# Mutating an antibody Fv against a Chryseobacterium ACT domain-containing protein

The target is an ACT domain-containing protein from Chryseobacterium.

Target sequence: MKKEHKEYTITAYTEDCLGLISRINAIFSRRRISMVNFNMGPVETENIRKFVITIRETEESVQKITRQMEKQVDILEVHYHRNPYFTAIEHAS

Starting Fv, numbered sequentially along each chain: VH: QVQLQESGPGLVAPSQSLSITCTVSGFSHSLLLINWVRQPPGKGLEWLGMIELSGEPFYNSALKSRLSISKDNSKSQVFLKMNSLHTDDTARYYCARNEHLSMAYWGQGTTVTVSS VL: DIVLTQSPASLSASVGETVTITCRASGNVFDFLAWYQQKQGKSPQLLVYYADKLADGVPSRFSGSGSGTQYSLKINSLQPDDFGSYYCQHLAEPRTFGGGTKLEIK

The two are predicted to dock like this:
Amino acid sequence: MKKEHKEYTITAYTEDCLGLISRINAIFSRRRISMVNFNMGPVETENIRKFVITIRETEESVQKITRQMEKQVDILEVHYHRNPYFTAIEHAS
Amino acid sequence: QVQLQESGPGLVAPSQSLSITCTVSGFSHSLLLINWVRQPPGKGLEWLGMIELSGEPFYNSALKSRLSISKDNSKSQVFLKMNSLHTDDTARYYCARNEHLSMAYWGQGTTVTVSS
Amino acid sequence: DIVLTQSPASLSASVGETVTITCRASGNVFDFLAWYQQKQGKSPQLLVYYADKLADGVPSRFSGSGSGTQYSLKINSLQPDDFGSYYCQHLAEPRTFGGGTKLEIK
């Protein structure tokens, strides 16, 4: 049975620290999830980084990833939203 | 110590716009993720939208065409604007700050009455 | 869109009783669900996040449970301060509230 895959964007705000990028990336690589997009950049607030990560997965998968990211010591907040314009070709019979 | 305070117009005529300011204090990162919620008299809660630290807003899809959320990080303030008011927009308007995606800290709310 | 249906809409109970309030989602919310308490004339206060995690300062007589489309808030040994309205909320898109449950003193 095929599960419905949609496109989700995960946004995380972190305190800047050594090794954070590698730890975040490992969450996806251990799950064998390819990222559609990975972006990290500064925000107005000093020592804070914004991560924006796009994946194509089930919502259950995205929620598990979001919960796992929140447990990281340096994550201040994480949320996700679905891309409403993505058409899931795998879900066409 | 931790406070969110809404300041709004009180009474507004139909077809006009409302503007409400949320001032946040007592956090080391005051404006991480701020929500707007309203409650019509005697009714339940309705989520209006949120704004994240970078300034990107997200809206209730049913109200999106009439809503604008913005902020000023230097003043620790978030702004709600709603256009084309109807009497059904009469409500108590709250701002709230997230922890764990949930609204852990709420302001006292401000009542906006839309009436001729 | 996800619709949250709370039941019962109102409930009368006595101090010391145990009550359960339910929240049914029209689709799977994957434990992204919160519970709020609102006392008359006051702002809402967070009780539970991620379906079963107690917010800071919330007494252990409150507990959340459930998964998928069915969630519950249980209040053991009701105290006078527990009377008011209770709302569930979806923590992802769409961020909707349930219609509320009013808990009254019998």
């Amino acid at each position: 049975m095929k599960k419905e895959h949609k496109e989700y964007t995960i946004t995380a705000y972190t305190e800047d620290c050594l090794g954070l990028i590698s730890r975040i990336n490992a969450i996806f690589s251990r799950r064998r999830i390819s990222m559609v997009n990975f972006n990290m950049g500064p925000v107005e607030t000093e020592n804070i980084r914004k991560f924006v990560i796009t994946i194509r997965e089930t919502e259950e998968s995205v929620q598990k990833i979001t919960r796992q990211m929140e447990k990281q010591v340096d994550i201040l907040e994480v949320h996700y939203h679905r891309n409403p314009y993505f058409t899931a070709i795998e879900h066409a019979s | 110590q931790v406070q969110l305070q809404e300041s709004g117009p009180g009474l507004v005529a139909p077809s006009q716009s409302l503007s409400i300011t949320c001032t946040v204090s007592g956090f080391s990162h005051s404006l991480l993720l701020i929500n707007w919620v309203r409650q019509p008299p005697g009714k339940g809660l309705e989520w209006l939208g949120m704004i994240e630290l970078s300034g990107e807003p997200f809206y209730n899809s049913a109200l999106k065409s009439r809503l604008s959320i913005s902020k000023d990080n230097s003043k620790s303030q978030v702004f709600l604007k709603m256009n084309s008011l109807h009497t059904d927009d009469t409500a108590r308007y709250y701002c709230a700050r997230n922890e764990h995606l949930s609204m852990a800290y709420w302001g006292q709310g401000t009542t906006v009455t839309v009436s001729s | 869109d996800i619709v949250l249906t709370q039941s019962p809409a109102s409930l009368s109970a006595s101090v010391g009783e145990t009550v359960t309030i339910t929240c049914r989602a029209s689709g799977n919310v994957f434990d992204f669900l919160a519970w709020y308490q609102q006392k008359q004339g006051k702002s809402p206060q967070l009780l539970v996040y991620y379906a079963d995690k107690l917010a800071d300062g919330v007494p252990s007589r409150f507990s959340g449970s459930g998964s998928g489309t069915q969630y519950s808030l249980k209040i053991n040994s009701l105290q006078p301060d527990d009377f008011g309205s209770y709302y569930c909320q979806h923590l992802a898109e769409p961020r909707t509230f349930g219609g509320g449950t009013k808990l009254e003193i019998k």

All structures and binding outcomes here are predictions from modelled complexes, not measurements.

## Step 1

Heavy E52D with light F32W gives a predicted gain over the starting design and becomes the reference. The shorter aspartate keeps hydrogen bonds to target Y13 and H79, although it loses the salt bridge to K50 and lies near the like-charged E77. Tryptophan covers the same target residues as phenylalanine: Q63, T66, R67 and Y80. Its broader ring may help, as may a new backbone hydrogen bond from heavy L53 to target E77.

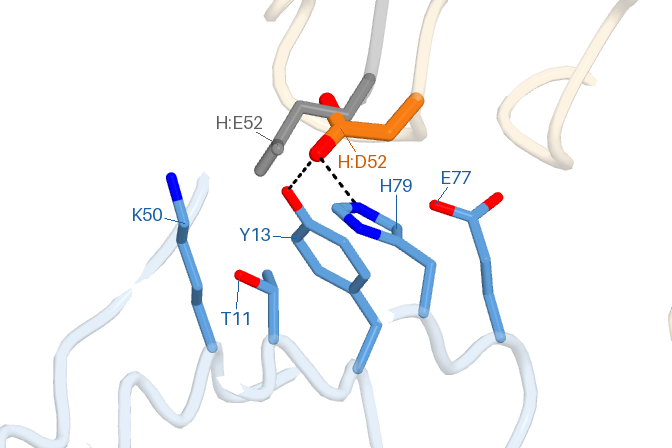
Heavy E52D near target Y13, K50, E77 and H79, with the old side chain gray, the new one orange and target residues blue. In every panel, a dashed line is a polar contact in that particular model; only those that persist from model to model count as bonds in the text.

## Step 2

Heavy E56Y with light Y50D/A92I brings a large predicted loss. Aspartate gives up light Y50's packing against target R67 and its hydrogen bond to E70, and heavy H100 also loses its bond to that glutamate. Light I92 contacts target Q63 instead of Y80, while heavy Y56 finds no lasting partner. The disruption around target E70 is a plausible cause.

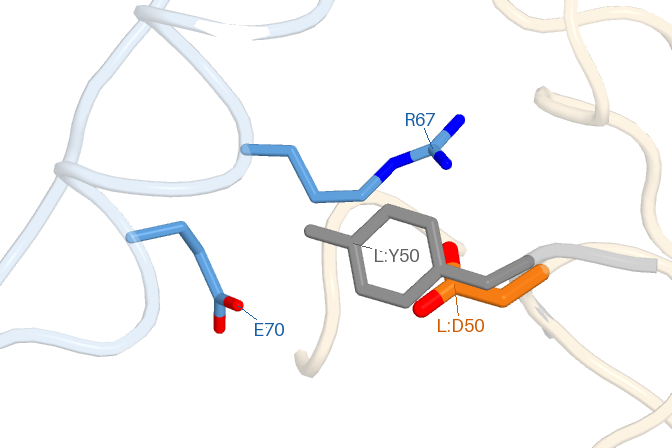
Light Y50D beside target R67 and E70.

## Step 3

For heavy L33H/L53F, the prediction is a large loss. Histidine still lies against target E77 and H79, and phenylalanine keeps target Y13 while trading V43 for I48. Both positions, however, lose their backbone hydrogen bonds to target E77, suggesting that the rings hold the loops less favorably against this strand.

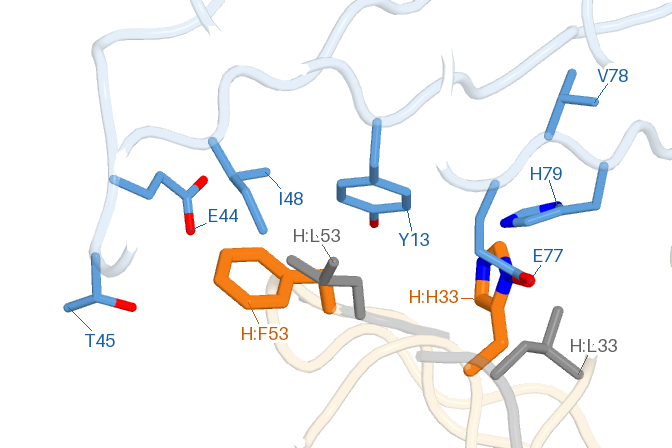
Heavy L33H/L53F among target Y13, I48, E77 and H79.

## Step 4

Combining heavy L101H with light A92W produces a large predicted loss. In the reference, the leucine meets target E70 and V78, and the alanine rests on target Y80. Two rings may crowd these sites, but the variant cannot be placed reliably, so its contacts are unknown.

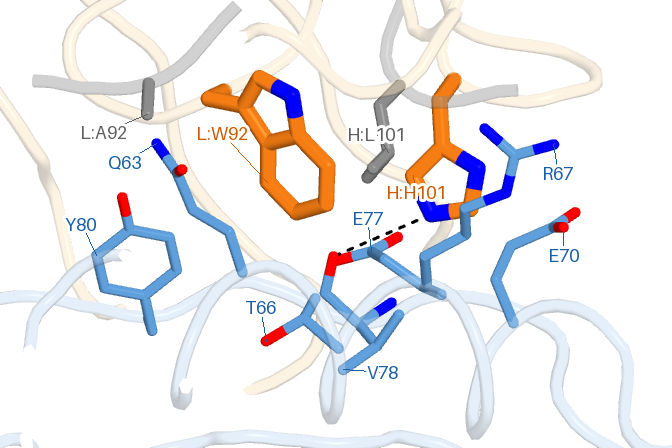
Heavy L101H and light A92W with target E70, V78 and Y80.

## Step 5

Light V29L/F30L leaves predicted binding about unchanged, and the reference stays. Light residue 29 only grazes target Q63 in either form. Light L30 preserves the phenylalanine's contacts with target E60 and Q63, so this part of the helix does not appear to require an aromatic partner.

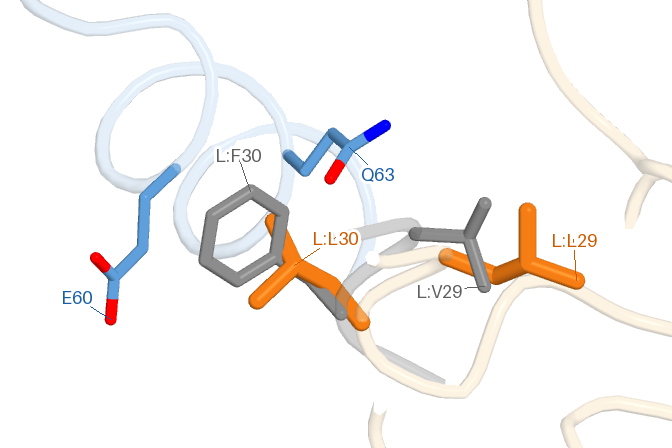
Light V29L/F30L beside target E60 and Q63.

## Step 6

Heavy D52Y and light A92V together incur a large predicted loss. The reference aspartate hydrogen-bonds to target Y13 and H79, an arrangement that a bulky tyrosine may be unable to fit, and valine adds branching where alanine meets target Y80. With no dependable model of the new complex, crowding remains a conjecture.

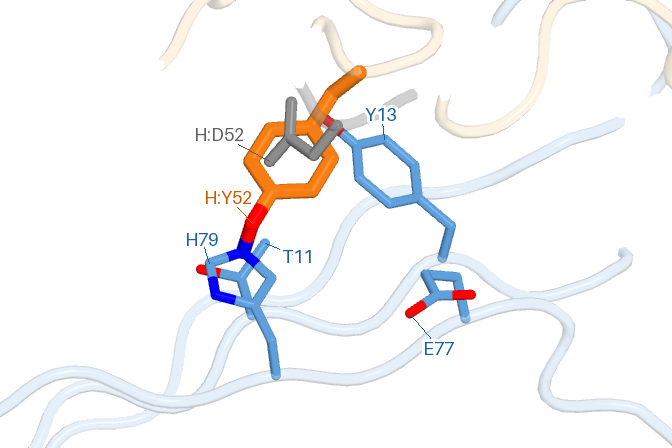
Heavy D52Y with target T11, Y13, E77 and H79.

## Step 7

With light W32F/A92G, the prediction is essentially level, and the reference is retained. Phenylalanine keeps target Q63 and R67 but loses T66 and Y80, and glycine only brushes the surface. New contacts, including a backbone hydrogen bond from light E93 to target E59, may compensate for the smaller side chains.

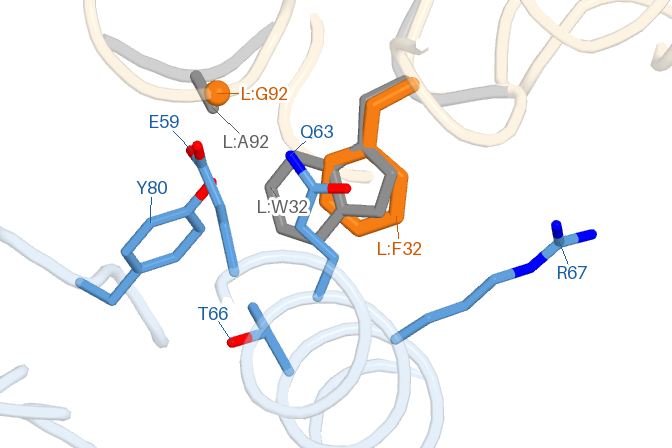
Light W32F/A92G near target E59, Q63, T66, R67 and Y80.

## Step 8

Heavy L32I/L101M with light R95Y yields a predicted loss. Isoleucine shifts from target L76 to E77, and methionine keeps target V78 while exchanging E70 for H79. Light residue 95 remains peripheral despite losing its charge. These modest rearrangements do not clearly explain the result.

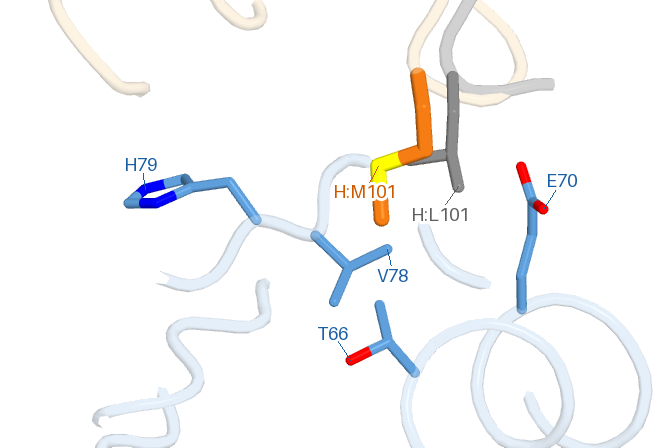
Heavy L101M among target T66, E70, V78 and H79.

## Step 9

Heavy L33I/S54I leads to a large predicted loss. The reference leucine lies against target E77 and H79, while the serine hydrogen-bonds to target Y13 and K50. Replacing that small polar residue with a branched hydrophobe could strain the loop, although the variant's placement is too uncertain to tell.

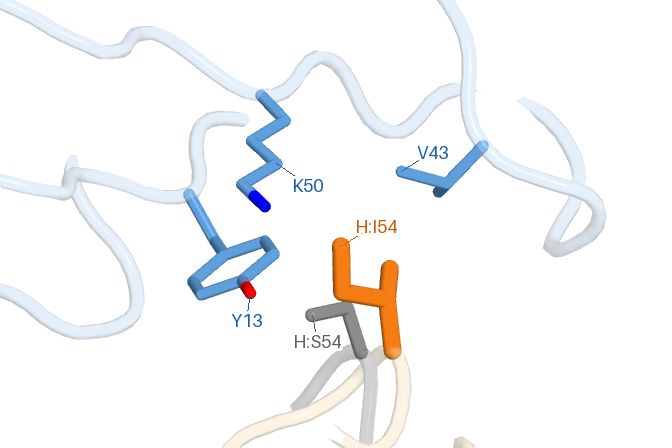
Heavy S54I with target Y13, V43 and K50.

## Step 10

Heavy L33I/H100K registers a predicted loss. Isoleucine preserves the leucine's contacts, but neighboring heavy L32 loses target L76. Lysine replaces histidine's hydrogen bonds to target E70, including one through the backbone, with packing and a salt bridge. Adding a charge pair therefore does not ensure a predicted improvement.

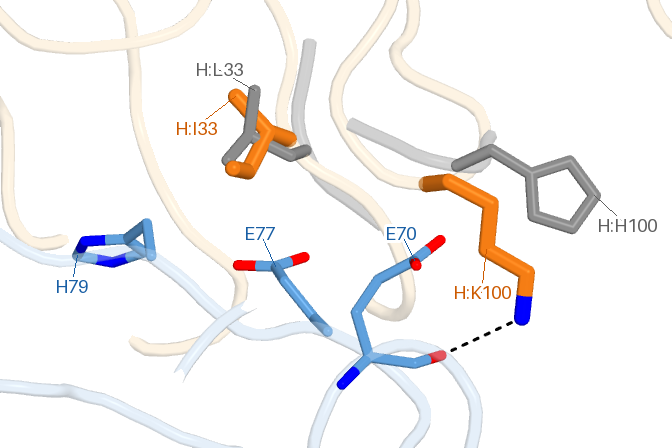
Heavy L33I/H100K near target E70, E77 and H79.

## Step 11

Heavy L33I/F58Y plus light D31N results in a predicted loss. Tyrosine covers target H79 and H81 as phenylalanine does, and light residue 31 stays marginal to target R67. The likelier cost lies around heavy I33, which lacks the backbone hydrogen bond to target E77, while heavy H29 and L32 both lose target L76.

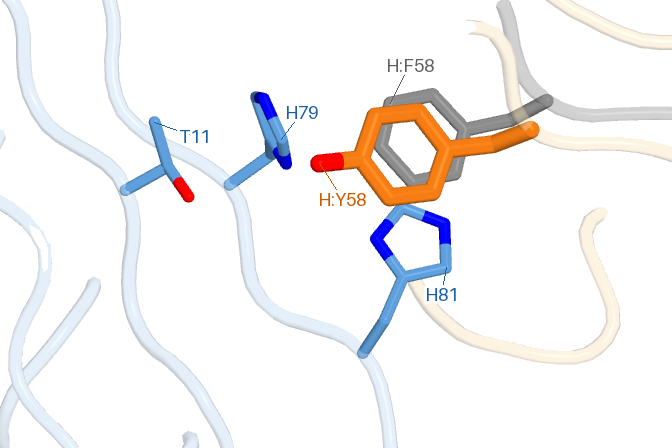
Heavy F58Y beside target T11, H79 and H81.

## Step 12

Heavy S28K/S54G/L101N delivers a predicted gain, and all three mutations enter the reference. Lysine forms a salt bridge with target E15, where serine had no stable contact. Asparagine replaces leucine's packing with a hydrogen bond to the backbone of target V78. Glycine sheds the side-chain contacts with target Y13 and K50 but keeps the backbone bond to Y13. The new polar links may outweigh those lost, though no mutation is tested alone.

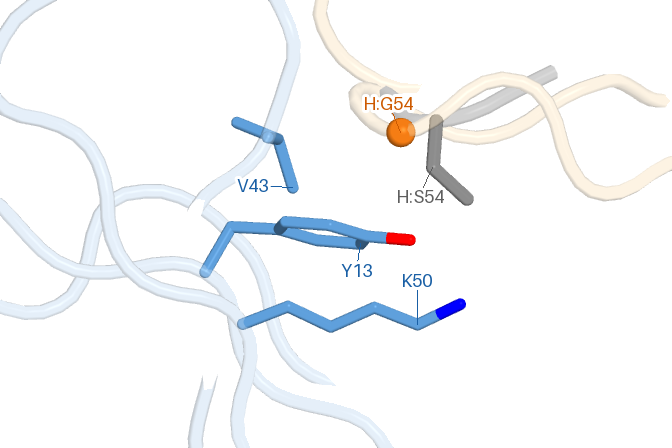
Heavy S54G near target Y13, V43 and K50.

## Step 13

Pairing heavy H29Y with light L91Q gives a predicted gain and a new reference. Where histidine contacts only target L76, tyrosine spans E15, T45, I48 and L76 and hydrogen-bonds to E15. A ring with a polar tip suits this mixed hydrophobic and acidic patch. Light residue 91 has no persistent target contact in either form, making tyrosine the likelier contributor.

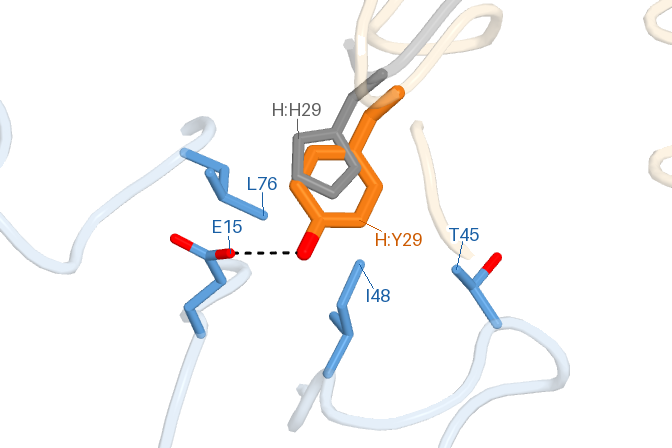
Heavy H29Y among target E15, T45, I48 and L76.

## Step 14

Heavy Y29H/L33I shows a predicted loss. The restored histidine holds none of the tyrosine's contacts, and the salt bridge from heavy K28 to target E15 disappears. Isoleucine still touches target E77 but loses its backbone bond there and its contact with H79. Both mutations may loosen the first heavy-chain loop.

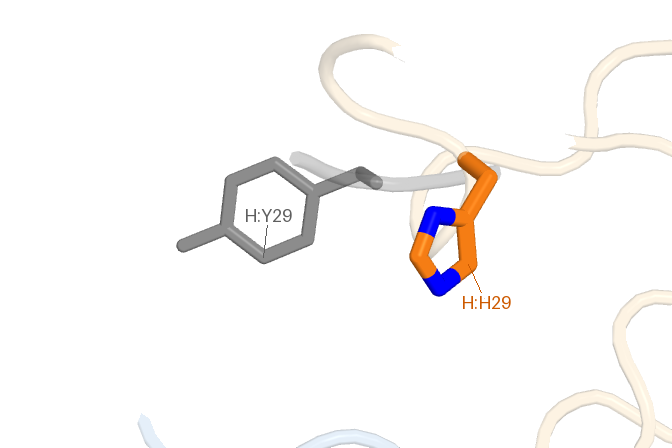
Heavy Y29H, with the old binder superimposed on the new pose and no target residue near enough to draw.

## Step 15

From heavy K28P/L33I with light R95K comes a predicted loss. Proline removes the salt bridge to target E15, and adjacent heavy Y29 loses its hydrogen bond to that residue and its packing on target T45 and I48. Isoleucine again forfeits target H79 and the backbone bond to E77. These changes probably matter more than light residue 95 losing its faint contacts.

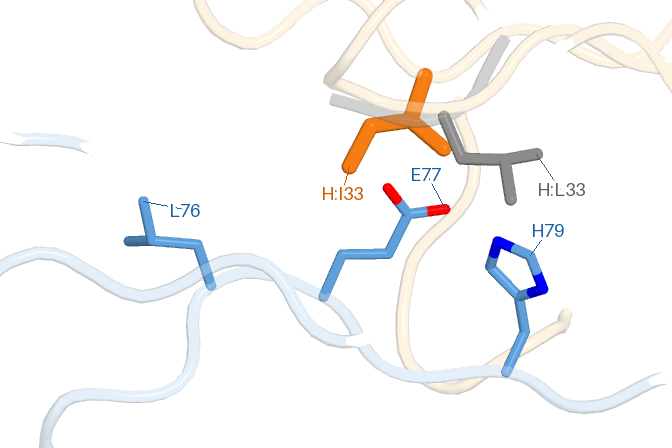
Heavy L33I beside target L76, E77 and H79.

## Step 16

Heavy Y29H/G54S with light W32F restores three starting residues, at a large predicted loss. Histidine retains target I48 and L76 but not E15 or T45, and phenylalanine loses target T66. Serine recovers its hydrogen bonds to target Y13 and K50, yet heavy L53 loses its backbone bond to target E77. The recovered bonds apparently cannot offset the rest.

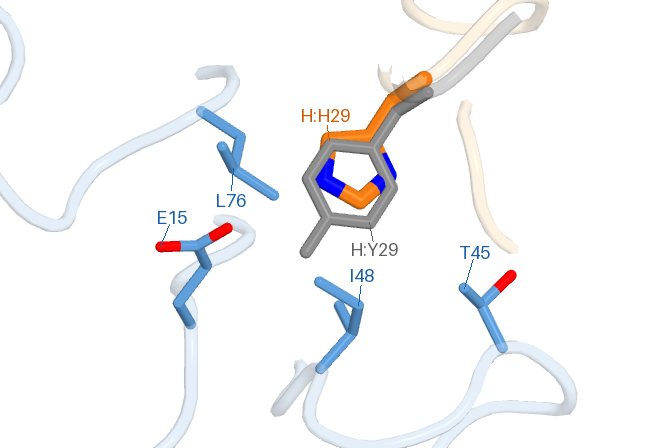
Heavy Y29H with target E15, T45, I48 and L76.

## Step 17

For light V29P/Y50K, a loss is predicted. Proline, like valine, only skims target Q63. Lysine might be expected to pair with target E70, but it merely brushes the positively charged R67, giving up the tyrosine's packing and hydrogen bond. Heavy H100 also loses target E70, echoing step 2.

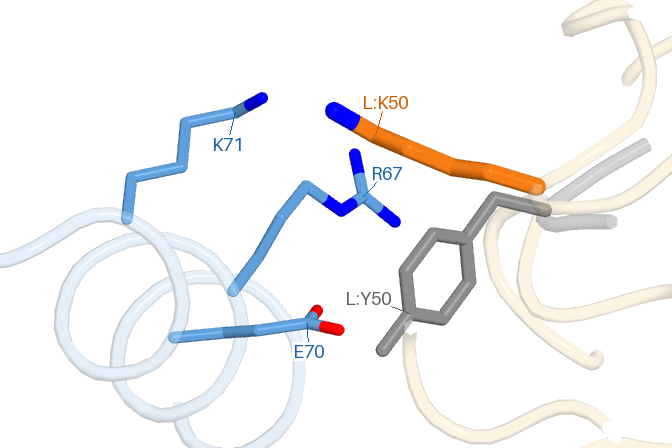
Light Y50K near target R67, E70 and K71.

## Step 18

Light Y50F/K53R/A92I carries a large predicted loss. Phenylalanine keeps the packing but lacks the hydroxyl for bonding to target E70. Arginine lies near the like charge of target K71 as well as R67. Isoleucine reaches target H79 and Y80, while heavy L33 loses the former and light W32 the latter, suggesting that it displaces its neighbors.

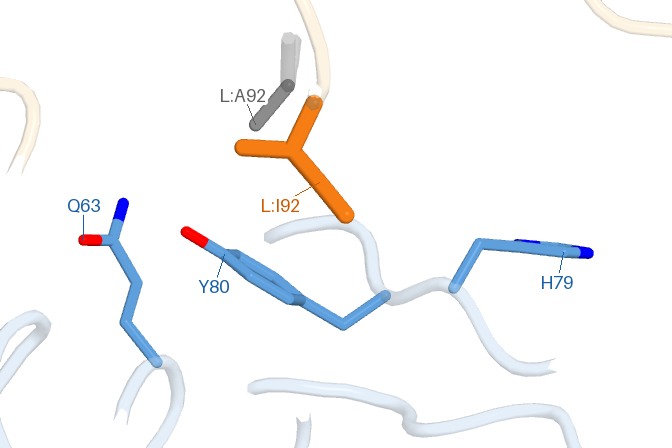
Light A92I beside target Q63, H79 and Y80.

## The final design and what the predictions favor

The best design is the reference from step 13, carrying heavy S28K/H29Y/E52D/S54G/L101N and light F32W/L91Q. It shows a large predicted gain over the start, with a confidently modelled interface.

Final sequence: VH: QVQLQESGPGLVAPSQSLSITCTVSGFKYSLLLINWVRQPPGKGLEWLGMIDLGGEPFYNSALKSRLSISKDNSKSQVFLKMNSLHTDDTARYYCARNEHNSMAYWGQGTTVTVSS VL: DIVLTQSPASLSASVGETVTITCRASGNVFDWLAWYQQKQGKSPQLLVYYADKLADGVPSRFSGSGSGTQYSLKINSLQPDDFGSYYCQHQAEPRTFGGGTKLEIK

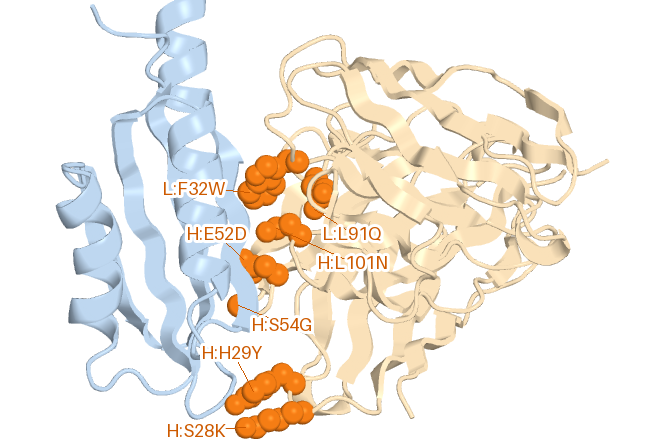
The final complex, with the target pale blue, the binder pale orange and side chains that differ from the start as orange spheres.

Because the mutations come in groups, preferences at single positions are inferences. Along the target's strands, the predictions favor a positive charge at heavy 28 for target E15, and tyrosine at heavy 29 for target E15, T45, I48 and L76. Leucines at heavy 33 and 53 support backbone bonds to target E77. Compact residues, aspartate at heavy 52 and glycine at heavy 54, suit target Y13. A ring at heavy 58 covers target H79 and H81, and asparagine at heavy 101 engages the backbone of target V78.

On the helix, the predictions favor light Y50 and heavy H100 as hydrogen-bond partners for target E70, an aromatic residue at light 32 against target Q63 and R67, and a hydrophobe at light 30.

They disfavor enlarging light A92, replacing light Y50, and placing bulky residues at heavy 52 or 54. Even the conservative heavy L33I appears only in variants with a predicted loss, so leucine is the favored choice there.